Side-chain edits in a minibinder against a bacterial ribosomal subunit interface protein

The target was a bacterial ribosomal subunit interface protein, or possibly one domain of it. The site lay along its C-terminal helical stretch and neighboring loops and strand residues.

Target sequence: MRTNIKATGVELTAALKAYVDDKMSMLDKFVGGYEDVYADVEIGKRTKHHKTGDWFFAEANLYLSGRAARQVNEEADLYAAIDKMKDGLAALVRNREKRKNTLFRRGARRIKNFFRPGD

Starting binder, 63 residues: QSELDIYIEEVKNDPHAQKLVAEIMDDIKDSFSPEQLEQAREMTIRYFAQLWLGMDEADAAAQ

Predicted complex (target, then binder):
């Protein structure tokens, strides 16, 4: 999918960009039914209050036909934050699709009863 | 163009939704004329779009 990447407090190297792009491409199989699919991803370093050492974050806004799914993950390792961001997005998209399909199945039963005599 | 019209197009492009629409049309085909079946198909697509829009509106409100 089309992915815009911003880095904060870290250098956005070609390797890091490729890693994010590869992780986001793993979501392509879950979003194949949407007309406009793109993501805004921010990755980087931040100081956590009450924590020692460096903390890293990965934040994504995944746009599916104008609706956003948002995921934020913070980890002690930047690549771990990116991995968990991707896994969290996959879970959100899968859950949204599952709920949508459940609504359609329920709706199908209801509208069949509307069309049938004696519902 | 309303938000519902966006979801109508998304339902038309959703393979799972279209499979259900086809199953409904096949189930009722002996009870309706071809014109009535087309109207029922359009009503079904619109109804699925309303359900989907409502789900997304509820999710947005819960943030």
């Amino acid at each position: 999918m089309r992915t815009n990447i911003k880095a904060t407090g870290v250098e956005l190297t070609a390797a890091l960009k490729a890693y994010v792009d590869d992780k986001m491409s793993m979501l392509d199989k879950f979003v194949g039914g949407y007309e406009d699919v793109y993501a805004d991803v921010e990755i980087g370093k931040r100081t956590k209050h009450h924590k020692t050492g460096d903390w890293f974050f990965a934040e994504a806004n995944l746009y599916l036909s104008g609706r956003a799914a948002r995921q934020v993950n913070e980890e002690a390792d930047l690549y771990a934050a990116i991995d968990k961001m991707k896994d969290g997005l996959a879970a959100l998209v899968r859950n949204r699709e599952k709920r949508k399909n459940t609504l359609f199945r329920r709706g199908a039963r209801r509208i069949k009863n509307f069309f049938r005599p004696g519902d | 163009q309303s938000e519902l019209d966006i979801y109508i197009e998304e339902v038309k492009n959703d393979p799972h939704a279209q499979k259900l629409v086809a199953e409904i049309m096949d189930d009722i085909k002996d009870s309706f004329s071809p014109e009535q079946l087309e109207q029922a198909r359009e009503m079904t697509i619109r109804y699925f779009a309303q359900l989907w829009l409502g789900m997304d509106e509820a999710d947005a409100a819960a943030q």

Target F104, G107, A108, I111 and F115 formed a nonpolar strip flanked by arginines and lysines, with Y34 and E35 on a nearby loop. All structures, and all gains or losses in binding, were computed rather than measured. Each variant was compared with the parent sequence, the best design up to that point. Below, edited positions belong to the binder and the residues they contact belong to the target.

The first variant, T44H/Y47L, changed two residues in binder helix 3 that lay against I111, with Y47 also covering G107. Predicted affinity fell sharply, and no reliable complex emerged. Histidine may have crowded I111, or leucine covered the strip less well.

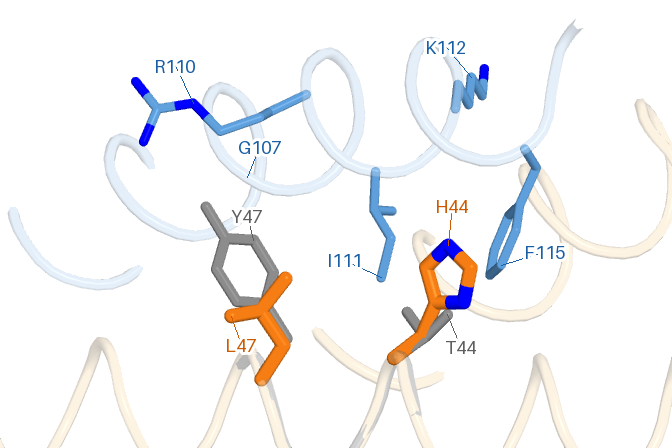
T44H/Y47L overlaid on the parent pose near target G107 and I111, with old side chains gray, new ones orange and target residues blue. The close-ups each come from a single predicted structure, whose polar contacts are dashed; a bond that most other predictions lack is treated as absent in the text.

H16Y/F48I replaced a helix 2 histidine hydrogen-bonded to N101 and a helix 3 ring resting on F104, G107 and A108. The modelled interaction became much weaker, with no dependable placement of the binder. Isoleucine, which branches close to the backbone, may have fitted this shallow surface poorly.

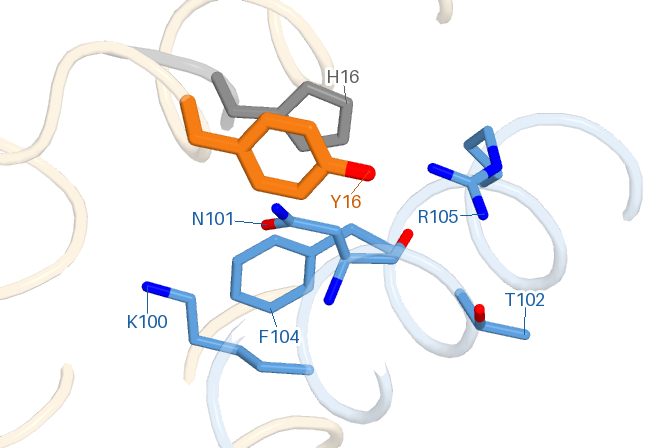
H16Y overlaid on the parent pose near target N101, F104 and R105.

F48I/D56E combined the same substitution with lengthening of a helix 3 aspartate that touched R67 and paired with R96. It was computed to be highly unfavorable, and the pose was again uncertain. Suspicion fell on the shared F48I, though it was never tested alone.

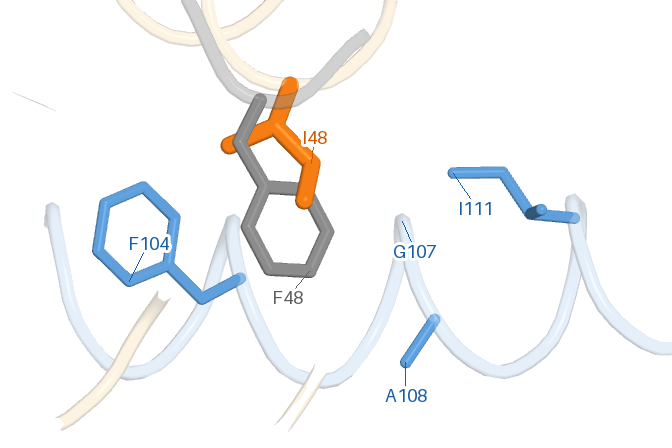
F48I beside target F104, G107, A108 and I111.

E3P/F32Y altered a helix 1 glutamate paired with R67 and a loop phenylalanine that grazed F115. Predicted affinity was essentially unchanged. Y32 packed against F115 and hydrogen-bonded to its backbone, while P3 made no lasting contact, so a gain and a loss may have cancelled. The parent sequence was retained.

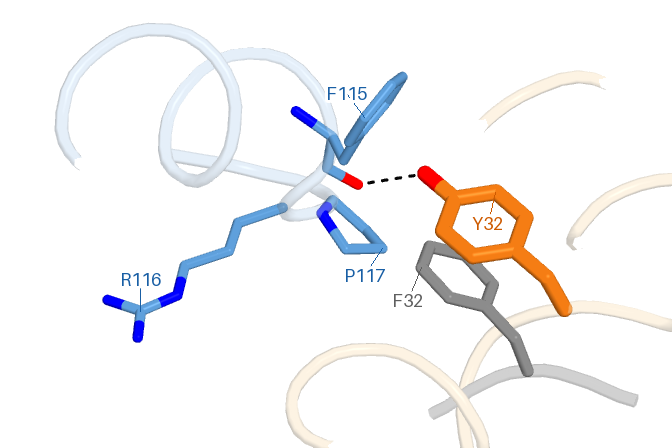
F32Y beside target F115, R116 and P117.

F48M/D59N changed the ring over F104 and a helix 3 aspartate that formed a salt bridge with R99. This variant was far less likely to bind, by the model, and had no well-defined pose. Either a more flexible side chain or the lost charge could have been responsible.

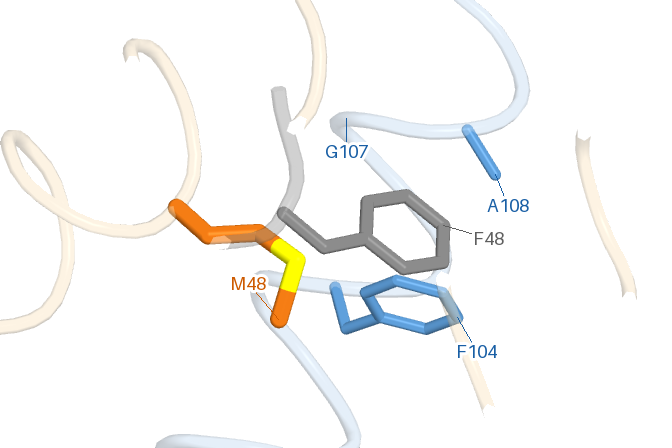
F48M beside target F104, G107 and A108.

In E10L/F48L, the ring over F104 was edited with a helix 1 glutamate that hydrogen-bonded to S65 but sat near the like-charged E35. Predicted affinity rose, and this became the parent sequence. L10 packed on Y34 and E35, L48 still covered F104 and G107, and binder W52 gained a hydrogen bond to Y34. Exchanging repulsion for packing plausibly helped, although the two edits were not separated.

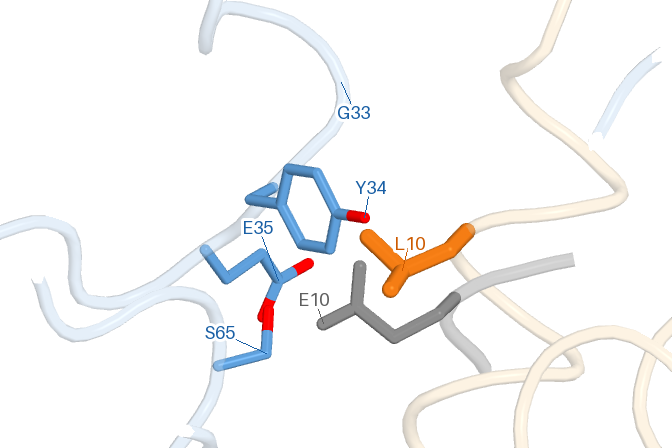
E10L beside target G33, Y34, E35 and S65.

L10W/Q63M enlarged the leucine on Y34 and E35 and replaced the terminal glutamine, which only brushed A68 to R70 and R96. The modelled interaction weakened. W10 lay against S65 instead, M63 found no stable partner, and binder W52 lost its bond to Y34. Tryptophan was probably too bulky for leucine's place.

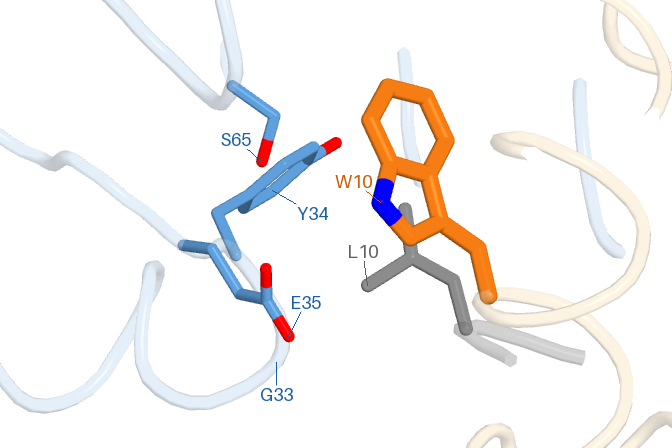
L10W beside target G33, Y34, E35 and S65.

I24E/Y47F/L51V changed a helix 2 isoleucine on A108, I111 and F115, the tyrosine on G107 and I111, and a helix 3 leucine on L103. Predicted affinity dropped steeply, leaving no trustworthy pose. Burying a charge against the nonpolar strip was a likely cost, though the other edits may have contributed.

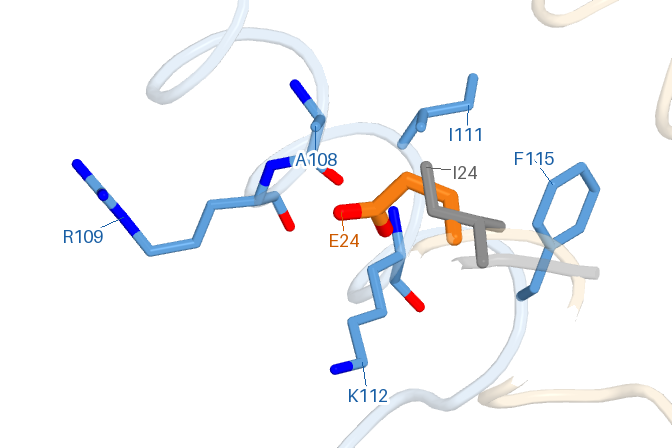
I24E overlaid on the parent pose near target A108, I111 and F115.

A17G/I24V trimmed a helix 2 alanine touching F104 and the same isoleucine. The modelled interaction stayed about as strong, and neither edit was kept. G17 scarcely reached F104, while V24 held A108 and I111 and touched K112 in place of F115. Position 24 apparently tolerated a smaller nonpolar residue.

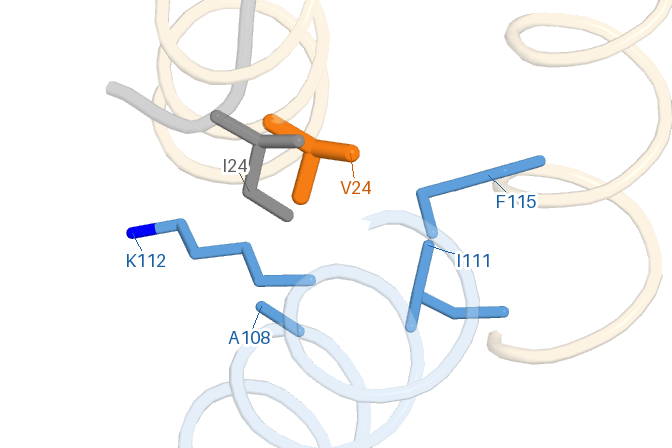
I24V beside target A108, I111, K112 and F115.

D14K/I28L/E57R changed a loop aspartate paired with K100 but close to E97, a helix 2 isoleucine on F115 and R116, and a helix 3 glutamate paired with R67. The combination was computed to be unfavorable. L28 kept both contacts and K14 paired with E97, but K14 now faced K100 and R57 faced R67. These like-charge pairs may have outweighed the new salt bridge.

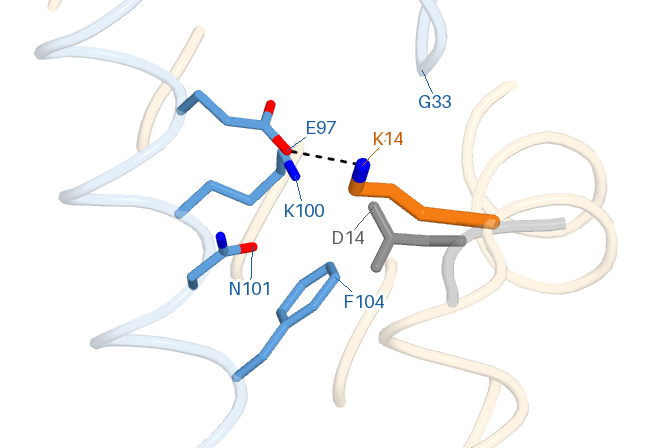
D14K beside target E97 and K100.

L10V/Y47I placed beta-branched residues where leucine had met Y34 and E35 and tyrosine had met G107 and I111. Predicted affinity fell. V10 packed only on G33 and I47 only on I111, suggesting that both lacked the necessary reach.

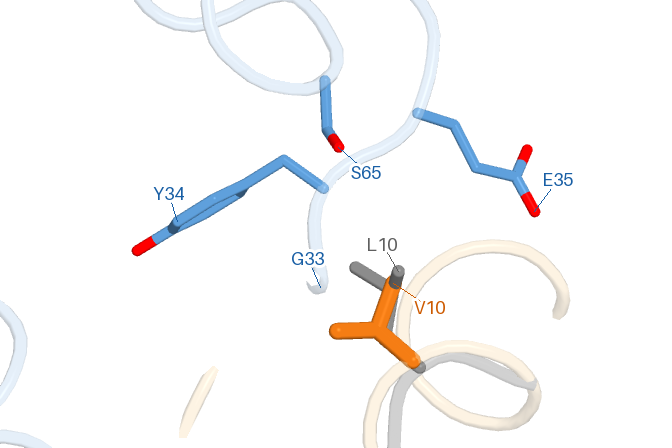
L10V beside target G33, Y34, E35 and S65.

L10T/L20N made two leucines polar, the one on the Y34 loop and one in helix 2 spanning F104, R105 and A108. By the model, binding became much less likely. T10 only skimmed G33 and Y34, N20 retained just A108, and binder H16 lost its bond to N101. Reduced nonpolar coverage was a plausible cause.

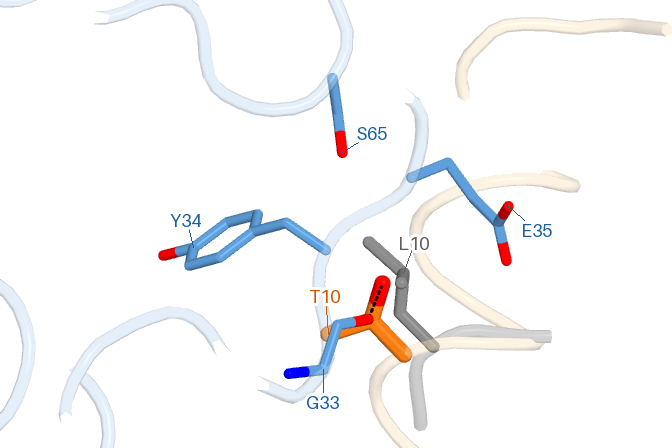
L10T beside target G33, Y34, E35 and S65.

H16Y/Q63W replaced the histidine that bonded to N101 and touched R105, along with the loosely engaged terminal glutamine. The modelled interaction was weaker. Y16 touched N101, F104 and R105 and shifted its hydrogen bond to R105, while W63 hardly met A68. Binder L10 and W52 lost their packing and hydrogen bond with Y34, respectively, so local gains may have cost the fit elsewhere.

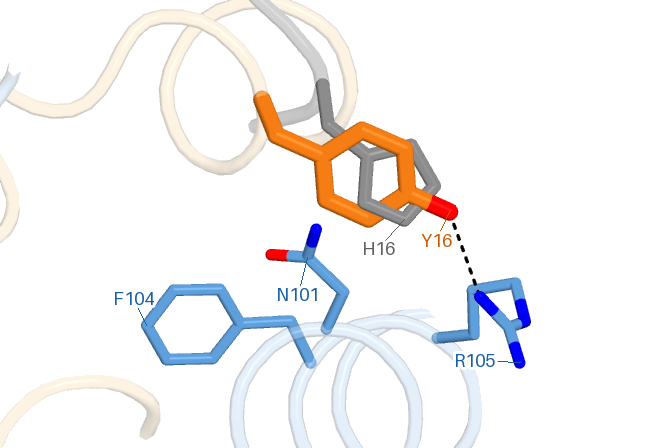
H16Y beside target N101, F104 and R105.

D14S/A17G/F32Y changed the aspartate between E97 and K100, the alanine on F104 and the phenylalanine on F115. It was computed to be favorable and became the parent sequence. Y32 hydrogen-bonded to the F115 backbone, while S14 and G17 made only glancing contacts. That bond and relief from E97 repulsion may have helped, but A17G and F32Y had each appeared in neutral variants, and no edit could be singled out.

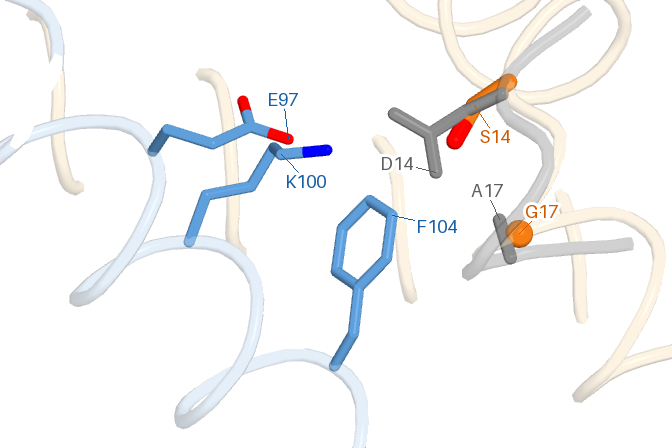
D14S/A17G beside target E97, K100 and F104.

L10I/L20Q changed the leucine on Y34 and E35 and the one on F104 and A108. Predicted affinity fell greatly, and the binder could not be placed reliably. As with L20N, a polar amide probably suited the strip poorly, though both variants also altered position 10.

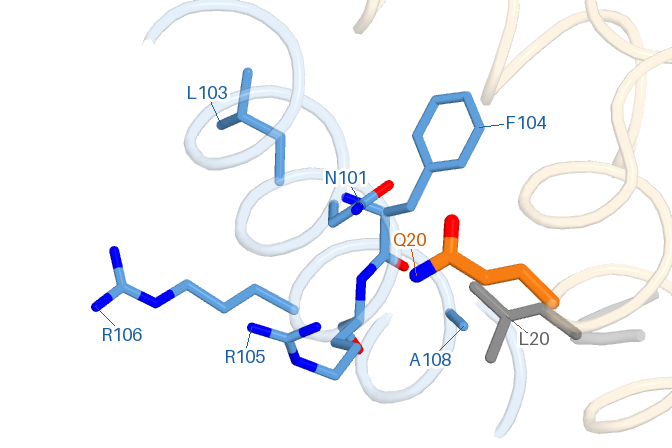
L20Q overlaid on the parent pose near target F104, R105 and A108.

Y7K/D27M/E57S replaced a helix 1 tyrosine grazing Y34 and R67, a helix 2 aspartate touching K112 and paired with R116, and the glutamate paired with R67. The modelled interaction was far weaker, with no settled pose. Removing two acids and adding a lysine likely worked against this basic site.

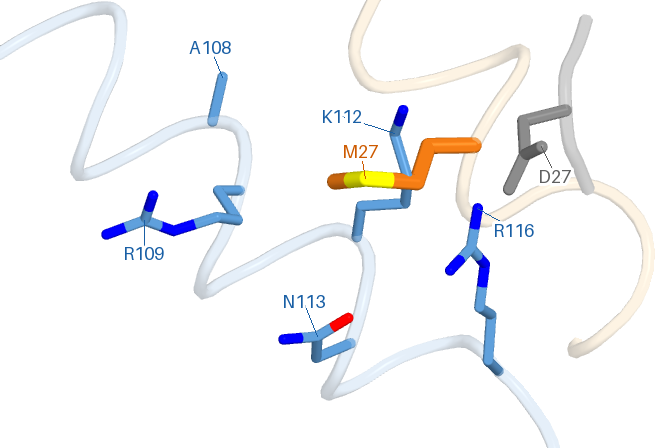
D27M overlaid on the parent pose near target K112 and R116.

D27F/L51Q changed the same aspartate and a leucine in light contact with L103 and G107. This was computed to be strongly unfavorable, and the binding geometry was unresolved. Losing the R116 salt bridge may have mattered, as may placing glutamine beside a nonpolar surface.

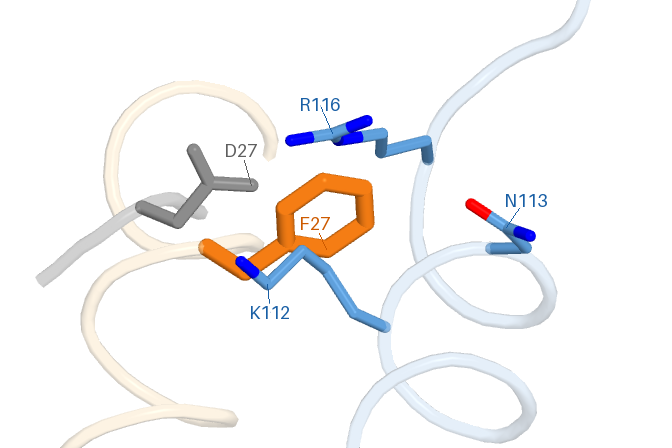
D27F overlaid on the parent pose near target K112, N113 and R116.

I6F/D59E enlarged a helix 1 isoleucine that just reached S65 and the aspartate paired with R96 and R99. Predicted affinity declined sharply. F6 packed on E35 and S65, and E59 kept both salt bridges, but binder W52 and D56 lost hydrogen bonds to Y34. The ring may have disturbed that loop, although the contacts did not clearly explain so large a loss.

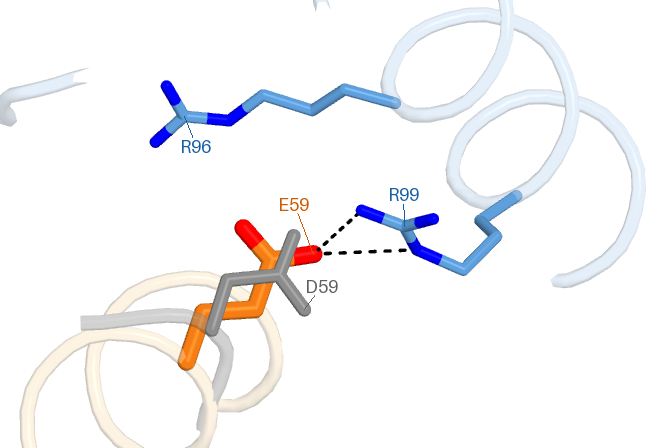
D59E beside target R96 and R99.

A40R/D56E lengthened a helix 3 alanine on F115 and the aspartate now hydrogen-bonded to Y34. The modelled interaction grew stronger, and both edits were kept. R40 still packed on F115, and E56 held Y34 while adding a salt bridge to R96, although binder W52 lost its bond to Y34. Glutamate's longer reach plausibly helped, but its effect was not isolated.

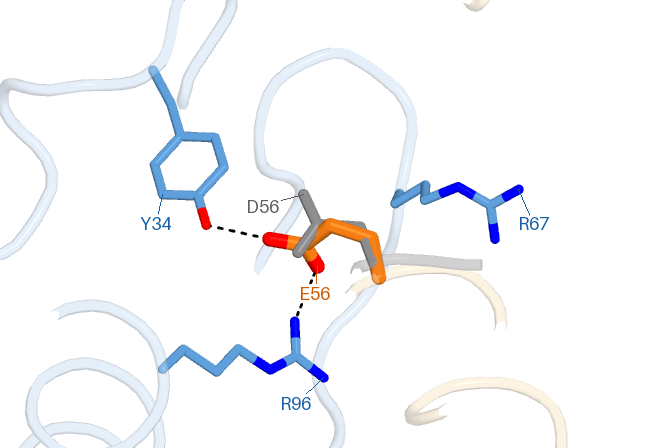
D56E beside target Y34, R67 and R96.

This variant was the best overall. It carried E10L/D14S/A17G/F32Y/A40R/F48L/D56E, had a confidently modelled interface, and was predicted to bind far better than the starting design.

Final binder: QSELDIYIELVKNSPHGQKLVAEIMDDIKDSYSPEQLEQRREMTIRYLAQLWLGMEEADAAAQ

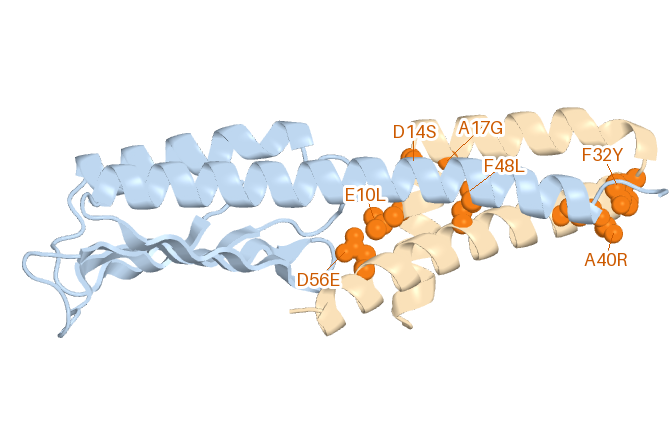
The final complex, with the target pale blue, the binder pale orange and side chains that differ from the start as orange spheres.

Overall, the predictions favored nonpolar coverage of the target strip from F104 to F115 by binder L20, I24, I28, Y47 and L48, with W52 and M55 extending it toward Y34 and L103. Leucine was the preferred residue tried at binder position 10, against the Y34 loop. At the margins, the favored design bonded H16 to target N101 and Y32 to the F115 backbone, and set acids at binder positions 27, 56, 57 and 59 against target R116, R96, R67 and R99. Since edits came in groups, individual preferences remained inferences. The predictions argued against polar or charged residues at binder positions 20 and 24, smaller aliphatic residues at 47, isoleucine at 48, bulky rings at 6 and 10, and loss or reversal of the negative charge at 27, 57 and 59.